Side-chain swaps in a nanobody against an AraC family regulator

The target is an AraC family transcriptional regulator from Gracilibacillus, possibly a single domain of it.

Target sequence: MSNYKILEKDAFRFIGFKTKLEGSVNIHAEEFSSQKTEFFKGIIHDGKMALLQPLSESKYGYGVVTTDKKTAYYYAGVRTTQKGIAGTEEVLFSGGKYLVLSDEGGLSRLAFDKLENQAFNQILTNDFEYTYNGKPIAEVLLNGNPADAEVEVWIPIE

Starting nanobody, numbered sequentially along the chain: DVQLVESGGGLVQPGGSLRLSCAYSGSTSSIAIVDWYRQAPGKERELVAGIFVGGTNYADSTNYADSVKGRFTISRDSAKNTVYLQMNSLKPEDTAVYYCNAIRMGVWSSTDYWGQGTQVTVSS

The predicted pose of the binder on its target:
């Protein structure tokens, strides 16, 4: 049913533009969907993702969700070892195990929302041998086309 | 490159109906959003209704300005790359030039495409 894998990943570095998510402390809250859409749409429209493109280690675009227990934050950016530019912040992803879900065909935001729902409401439940460890979650657009997307969601687990 | 052809405008009495069409063609695989805007004389262009294209795996998502909810319906025929605006219960304040806007979205940048507009006049 769900197309998921458990993969060991090396640590990596992300940089991106940050926004605060309102209305919930839950990192996968459905009410964040429109906020994430409008933020990423604005970052692309304003040319800010284009500024990050030459710094990126890959063709992938990243959305990142973090929490500090009180507030959830969303980032739009890239994986890179290079220095950030004005207005960007760094997020460090730990080496270790990740739950990786994949989907394709359609609007990336809807795919990410579906995969995150599957992860938290169907897979990471009572009988699963791993749990979400509270660290940053990556939403990865693999093919550069958010309108007909190939996506992964990377959820750190322990 | 994306081309937009709007049609369906005209003169109608209050309470009447019109159906606007926006056919988009060219490099359409990256079109993520198709919107209808309107601009009345002396006013700023405003969003009327929008549709996020769901593709083969997801239903389209729609939204509406408060002033048209319940009266206007946006829909898409994916086989024809055409978006429709069904306008019912038309009022004099709906009089405006209606514009179709399509947005080609990529992860690094986006491009807006606009039609030339179609006049809707609710009899005055």
């Amino acid at each position: 049913m769900s197309n998921y894998k458990i993969l060991e990943k090396d640590a990596f570095r992300f940089i991106g533009f940050k926004t605060k998510l309102e209305g919930s402390v839950n990192i996968h809250a459905e009410e964040f969907s429109s906020q994430k859409t409008e933020f990423f749409k604005g970052i692309i429209h304003d040319g800010k993702m284009a500024l990050l493109q030459p710094l990126s280690e890959s063709k992938y675009g990243y959305g990142v969700v973090t929490t500090d227990k009180k507030t959830a934050y969303y980032y739009a950016g890239v994986r890179t070892t290079q220095k950030g530019i004005a207005g960007t912040e760094e997020v460090l992803f730990s080496g270790g195990k990740y739950l990786v879900l994949s989907d394709e065909g359609g609007l990336s935001r809807l795919a990410f929302d579906k995969l995150e729902n599957q992860a938290f409401n169907q897979i990471l439940t009572n009988d699963f041998e791993y749990t979400y460890n509270g660290k940053p979650i990556a939403e990865v657009l693999l093919n550069g086309n958010p309108a007909d997307a190939e996506v992964e969601v990377w959820i750190p687990i322990e | 490159d994306v081309q937009l052809v709007e049609s369906g405008g005209g003169l109608v009495q209050p309470g009447g109906s019109l159906r606007l069409s926006c056919a988009y063609s060219g490099s359409t695989s990256s079109i993520a959003i198709v919107d209808w805007y309107r601009q009345a004389p002396g006013k700023e262009r405003e969003l009327v209704a929008g549709i996020f294209v769901g593709g083969t795996n997801y239903a389209d998502s729609t939204n509406y300005a408060d002033s048209v909810k319940g009266r206007f319906t946006i829909s898409r025929d994916s086989a024809k790359n055409t978006v429709y605006l069904q306008m019912n219960s038309l009022k004099p304040e709906d009089t405006a030039v209606y514009y179709c806007n399509a947005i080609r979205m990529g992860v690094w940048s986006s491009t807006d495409y606009w039609g030339q507009g179609t006049q809707v006049t609710v009899s005055s």

All structures and binding effects here are computed, not measured, and reflect a prediction model's judgment of each interface.

Problem 1. The starting design is the reference, and the mutant carries A32G, A59P and D112L. A32 (CDR1) grazes target A147, A59 (CDR2) grazes target L110, and D112 (CDR3) has no stable partner. What happens?

Solution. The modelled interface deteriorates, and no reliable pose emerges. Such faint contacts explain little, though glycine and proline may alter loop shape.

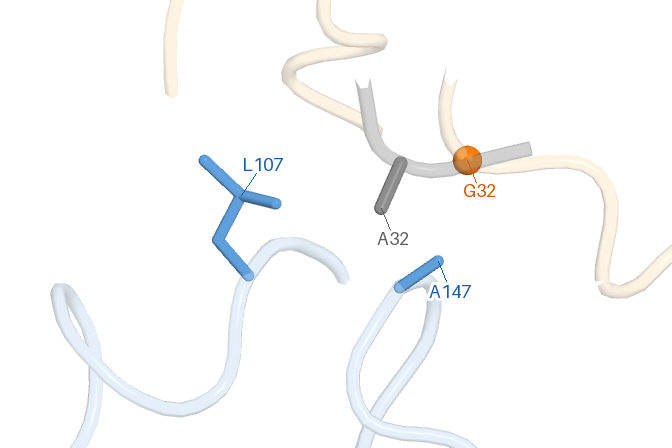
A32G near target L107 and A147, with the old side chain gray, the new one orange and the target blue. Here and below, any dashes link polar atoms that lie close in one sampled model; some don't hold up in repeat predictions, and the text doesn't count them.

Problem 2. Take S29Y, G54S and Y58W. S29 (CDR1) brushes target N145, A147 and D148, and G54 (CDR2) brushes target G106 and L107. Y58 (CDR2) hydrogen-bonds to target D103 and rests against G106, L110, A111 and K114. How does this mutant fare?

Solution. It is far less likely to bind, by the model, and its placement is uncertain. Tryptophan lacks tyrosine's hydroxyl and serine restricts a flexible backbone, but neither is tested alone.

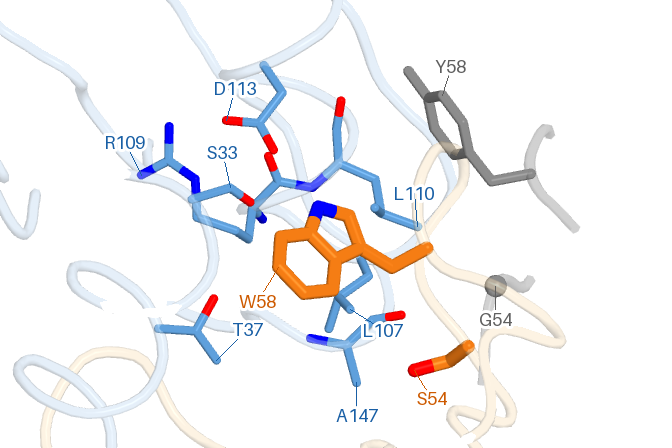
Y58W and G54S, overlaid on the reference pose, near target L107, R109 and L110.

Problem 3. The only swap is I31L, at a CDR1 position just reaching target A147. What is its effect?

Solution. The predicted effect is neutral, so the reference stands. Leucine makes the same light contact, as might be expected of an isomer. Binder G55 gains a backbone hydrogen bond with target A147, while binder N57 loses one to target G105.

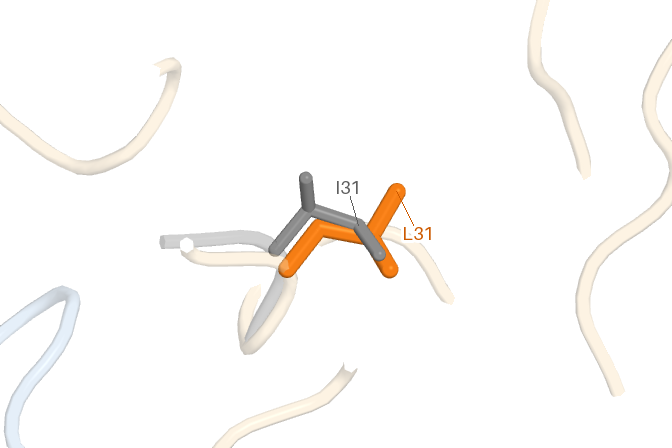
I31L, with no target residue close enough to draw.

Problem 4. V107P, W108Y and S110T all lie in CDR3. V107 sits against target L141 and G144, with a backbone hydrogen bond to G144. W108 covers target M49, Q53 and V78 and bonds through its backbone to A50. S110 skims target I44 and H45. What follows?

Solution. The predicted effect is negative, with no dependable pose. Proline has no backbone NH to donate and tyrosine offers less surface than tryptophan; either could matter.

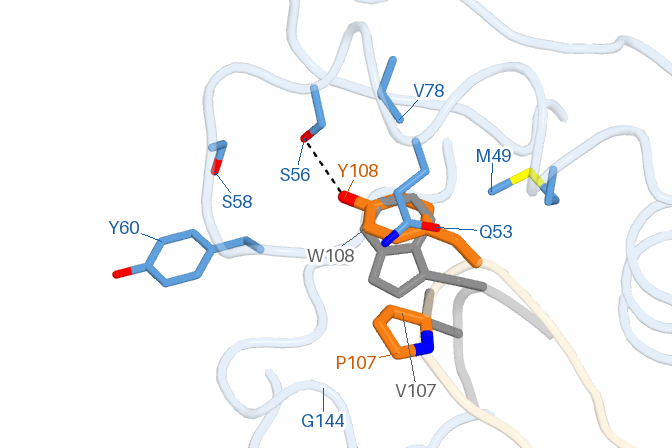
W108Y and V107P near target M49, Q53, V78 and G144.

Problem 5. Consider S29H, M105L and W108N. S29 lies at the interface's edge, M105 (CDR3) nestles against target K41, I44 and P146, and W108 covers target M49, Q53 and V78. How does the model respond?

Solution. The modelled interface deteriorates sharply, leaving the pose unresolved. Small, polar asparagine probably cannot replace a broad ring on this largely nonpolar patch, though the other swaps may contribute.

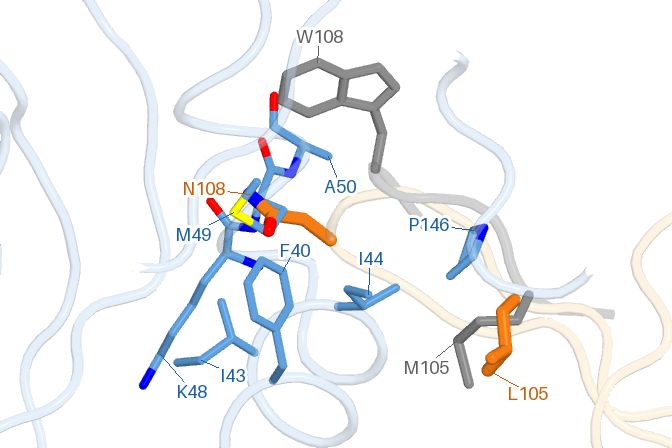
W108N and M105L, overlaid on the reference pose, near target I44, M49 and P146.

Problem 6. This mutant combines S29Y, G106I and V107F. S29 makes only glancing contacts, G106 (CDR3) skims target I44, G144 and P146, and V107 meets target L141 and G144. Is binding more or less likely?

Solution. Less likely, by the model, which cannot place it with confidence. Adjacent β-branched and aromatic side chains may be hard to fit here.

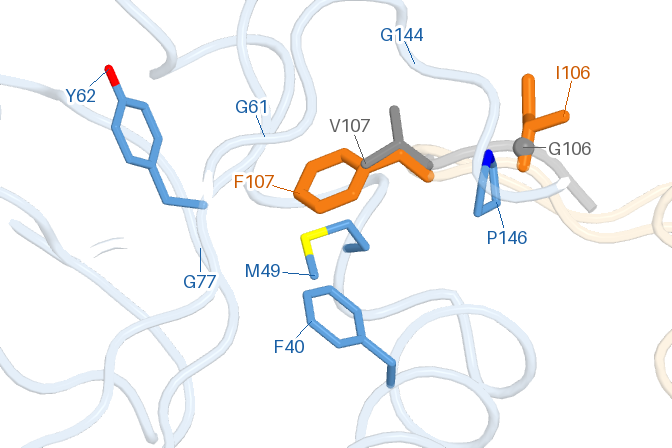
V107F and G106I near target F40, M49, G144 and P146.

Problem 7. Now I31L joins W108Y and S110L. I31 grazes target A147, W108 lies over target M49, Q53 and V78, and S110 skims target I44 and H45. What is predicted?

Solution. A negative effect, without a trustworthy pose. Since I31L alone is neutral, suspicion falls on the CDR3 swaps.

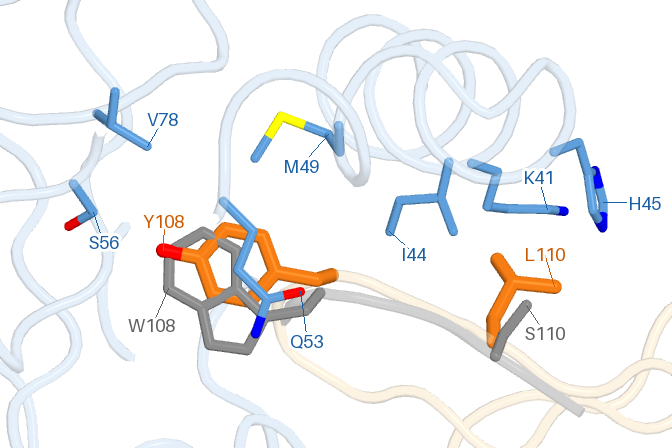
W108Y and S110L near target I44, H45, M49 and V78.

Problem 8. The swaps are G54N, M105D and S109T. G54 brushes target G106 and L107, M105 contacts target K41, I44 and P146, and S109 (CDR3) just reaches target I44. What results?

Solution. The predicted effect is strongly negative, and no clear pose forms. Aspartate could pair with K41, but burying it beside I44 and P146 would probably be costly. Losing the glycine is another candidate.

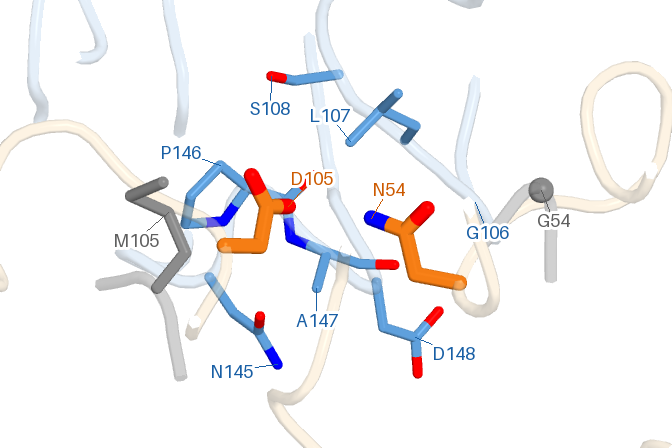
M105D and G54N, overlaid on the reference pose, near target L107, P146 and A147.

Problem 9. Try I31T, F52L and S109D. F52 (CDR2) leans on target L107, while I31 and S109 lightly touch target A147 and I44, respectively. Where does this leave the interface?

Solution. The modelled interface deteriorates and the pose becomes unreliable. New polar groups near nonpolar target residues may be responsible, but the swaps cannot be separated.

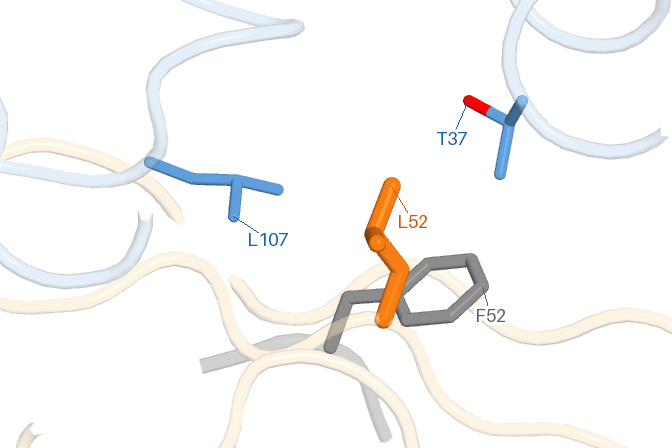
F52L near target T37 and L107.

Problem 10. S30T accompanies W108N. S30 (CDR1) brushes target N145 and A147, and W108 spans target M49, Q53 and V78. How does the pair perform?

Solution. The mutant is less likely to bind, by the model, and has no settled pose. S30T is a mild, peripheral change, so the missing tryptophan is the likelier cause.

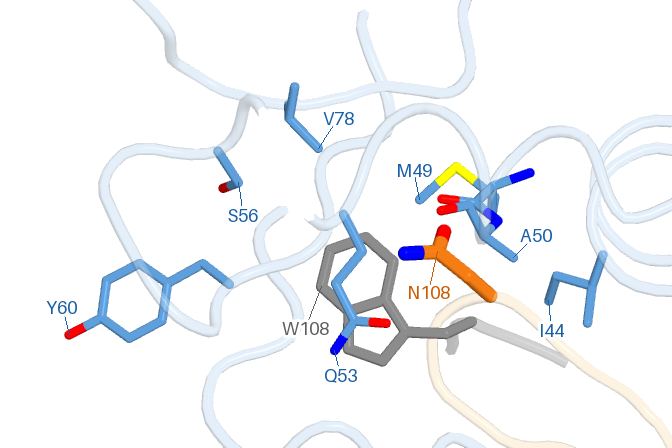
W108N, overlaid on the reference pose, near target M49, Q53 and V78.

Problem 11. Next come S29R, M105F and W108F. S29 skims target D148 and its neighbors, M105 meets target K41, I44 and P146, and W108 meets target M49, Q53 and V78. What is the verdict?

Solution. The predicted effect is negative, with placement in doubt. Both CDR3 positions stay hydrophobic, which hints that shape matters too, unless the arginine is to blame.

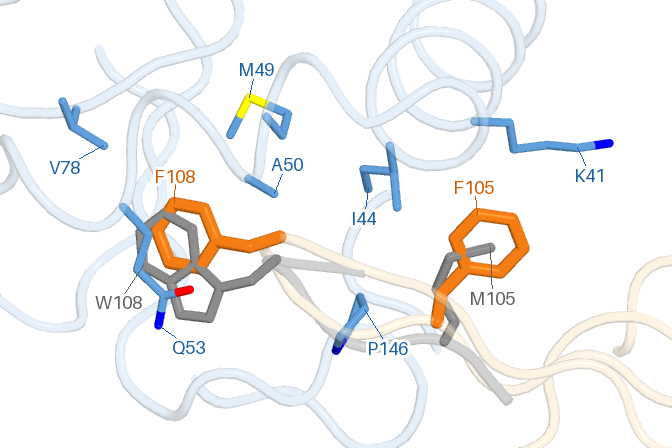
W108F and M105F near target K41, I44, M49 and V78.

Problem 12. M105I is paired with V107I. M105 rests on target K41, I44 and P146, and V107 on target L141 and G144. What do two isoleucines do?

Solution. The modelled interface deteriorates, and no firm pose is found. Isoleucine branches beside the backbone and may lack methionine's flexible reach, although either swap could be at fault.

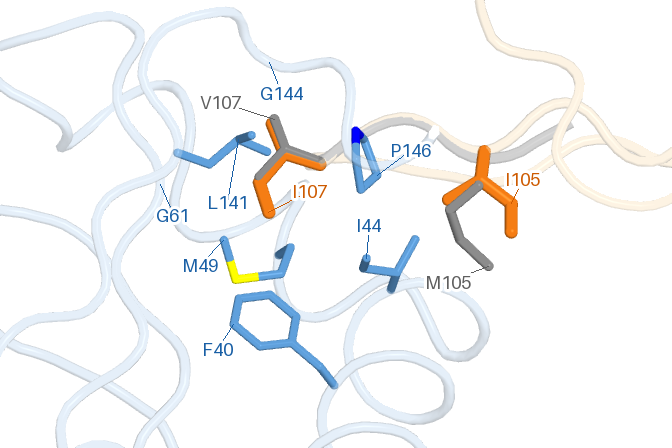
V107I and M105I near target I44, L141, G144 and P146.

Problem 13. S30N, I31L and I33F all fall in CDR1. Each old residue makes only light contact: S30 with target N145 and A147, I31 with A147, and I33 with K41. What changes?

Solution. This mutant is far more likely to bind, by the model, and becomes the reference. N30 and L31 remain peripheral, while F33 settles against target K41 and L107. Binder D35 gains a salt bridge to K41, binder F52 reaches target G106, and framework S61 meets target L110. Binder N57 loses its hydrogen bonds to the backbone of target E104 and G105. The ring plausibly fills space beside lysine's aliphatic stem, though I33F is never tested alone.

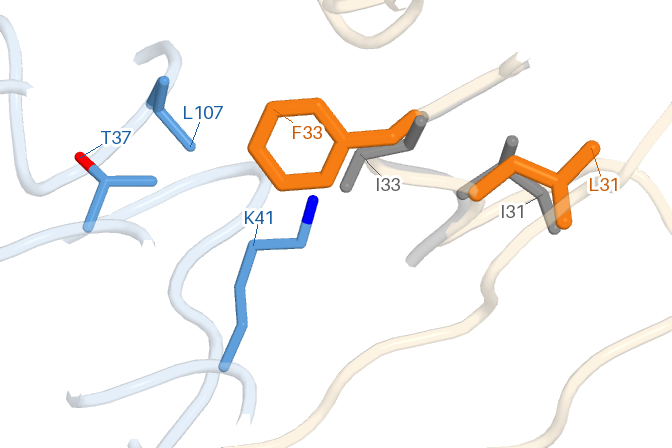
I33F and I31L near target T37, K41 and L107.

Problem 14. The single swap is F52G, where the ring now lies against target G106 and L107. What comes of removing it?

Solution. The predicted effect is positive, and F52G is carried forward. G52 only grazes target L107, but binder A32 now presses against target A147. With F33 also near L107, removing a ring may relieve crowding or let the loops settle.

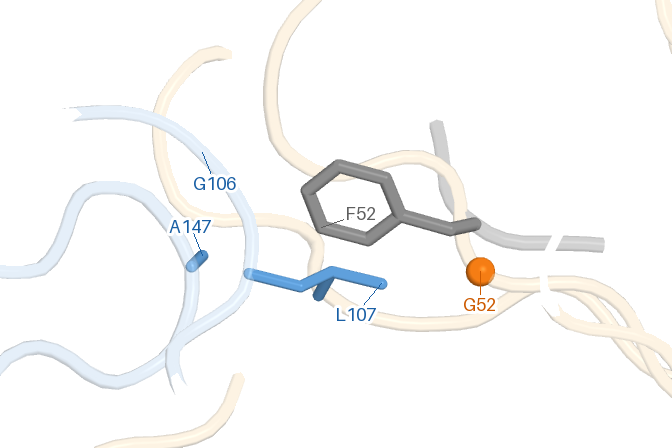
F52G near target G106, L107 and A147.

Problem 15. CDR3 receives G106Y and V107L. Binder G106 skims target I44, G144 and P146, while V107 contacts target L141 and shares a backbone hydrogen bond with G144. How does this compare?

Solution. The modelled interface improves, and both swaps enter the reference. Y106 lies against target N145. Binder L107 keeps valine's contacts and hydrogen bond and adds target F40, M49 and G61. Framework N63 meets and hydrogen-bonds to target E38, while A32 loses its hold on target A147 and W108 its backbone bond to target A50. Leucine seems to reach deeper than valine and may fit better than isoleucine or phenylalanine, but Y106 could share the credit.

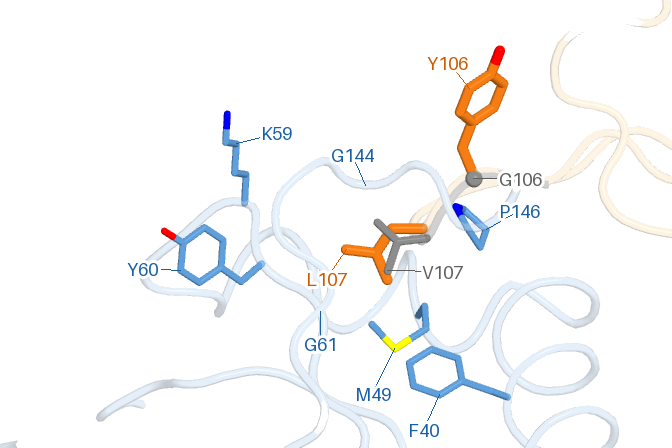
V107L and G106Y near target F40, M49, G61 and G144.

Problem 16. G54M changes a CDR2 glycine that brushes target G106, L107 and A147. What does methionine do there?

Solution. The predicted effect is strongly negative, and the reference is kept. M54 gains contact with target L107 and A147, but binder N63 loses its hydrogen bond and contact with target E38. Serine and asparagine here also appear in much poorer mutants, suggesting that the loop needs glycine's small size or backbone freedom.

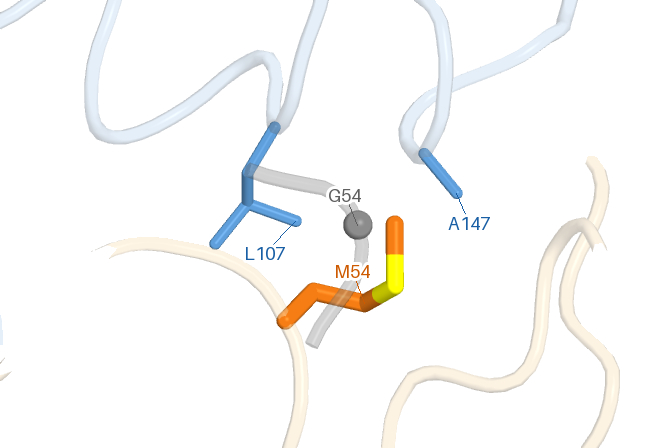
G54M near target L107 and A147.

The best design overall is the mutant from Problem 15, carrying S30N, I31L, I33F, F52G, G106Y and V107L. Its interface is confidently modelled, and the model finds it far more likely to bind than the start.

Its sequence: DVQLVESGGGLVQPGGSLRLSCAYSGSTSNLAFVDWYRQAPGKERELVAGIGVGGTNYADSTNYADSVKGRFTISRDSAKNTVYLQMNSLKPEDTAVYYCNAIRMYLWSSTDYWGQGTQVTVSS

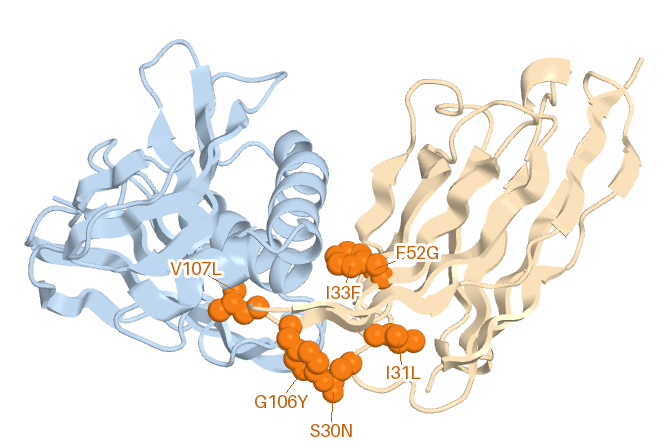
The final complex, with the target pale blue, the binder pale orange and the changed side chains as orange spheres.

The predictions favor a hydrophobic CDR3 with particular shapes: flexible M105 against target K41, I44 and P146; Y106 against target N145; leucine at 107 among target F40, M49, G61 and L141, its backbone bonded to G144; and broad W108 over target M49, Q53 and V78.

Around this core, they favor aromatic F33 against target T37 and K41, and acidic D35 paired with K41. Binder Y58 lies on target L110 and K114, with binder S61 also at L110. Polar N63 and D112 hydrogen-bond to target E38 and H45, respectively.

The predictions also favor glycine at binder 54 and, with F33 present, at 52. They argue against adding a side chain at 54, even one that gains contacts. Replacing M105 or W108 also looks unfavorable, although those swaps are only tested alongside others.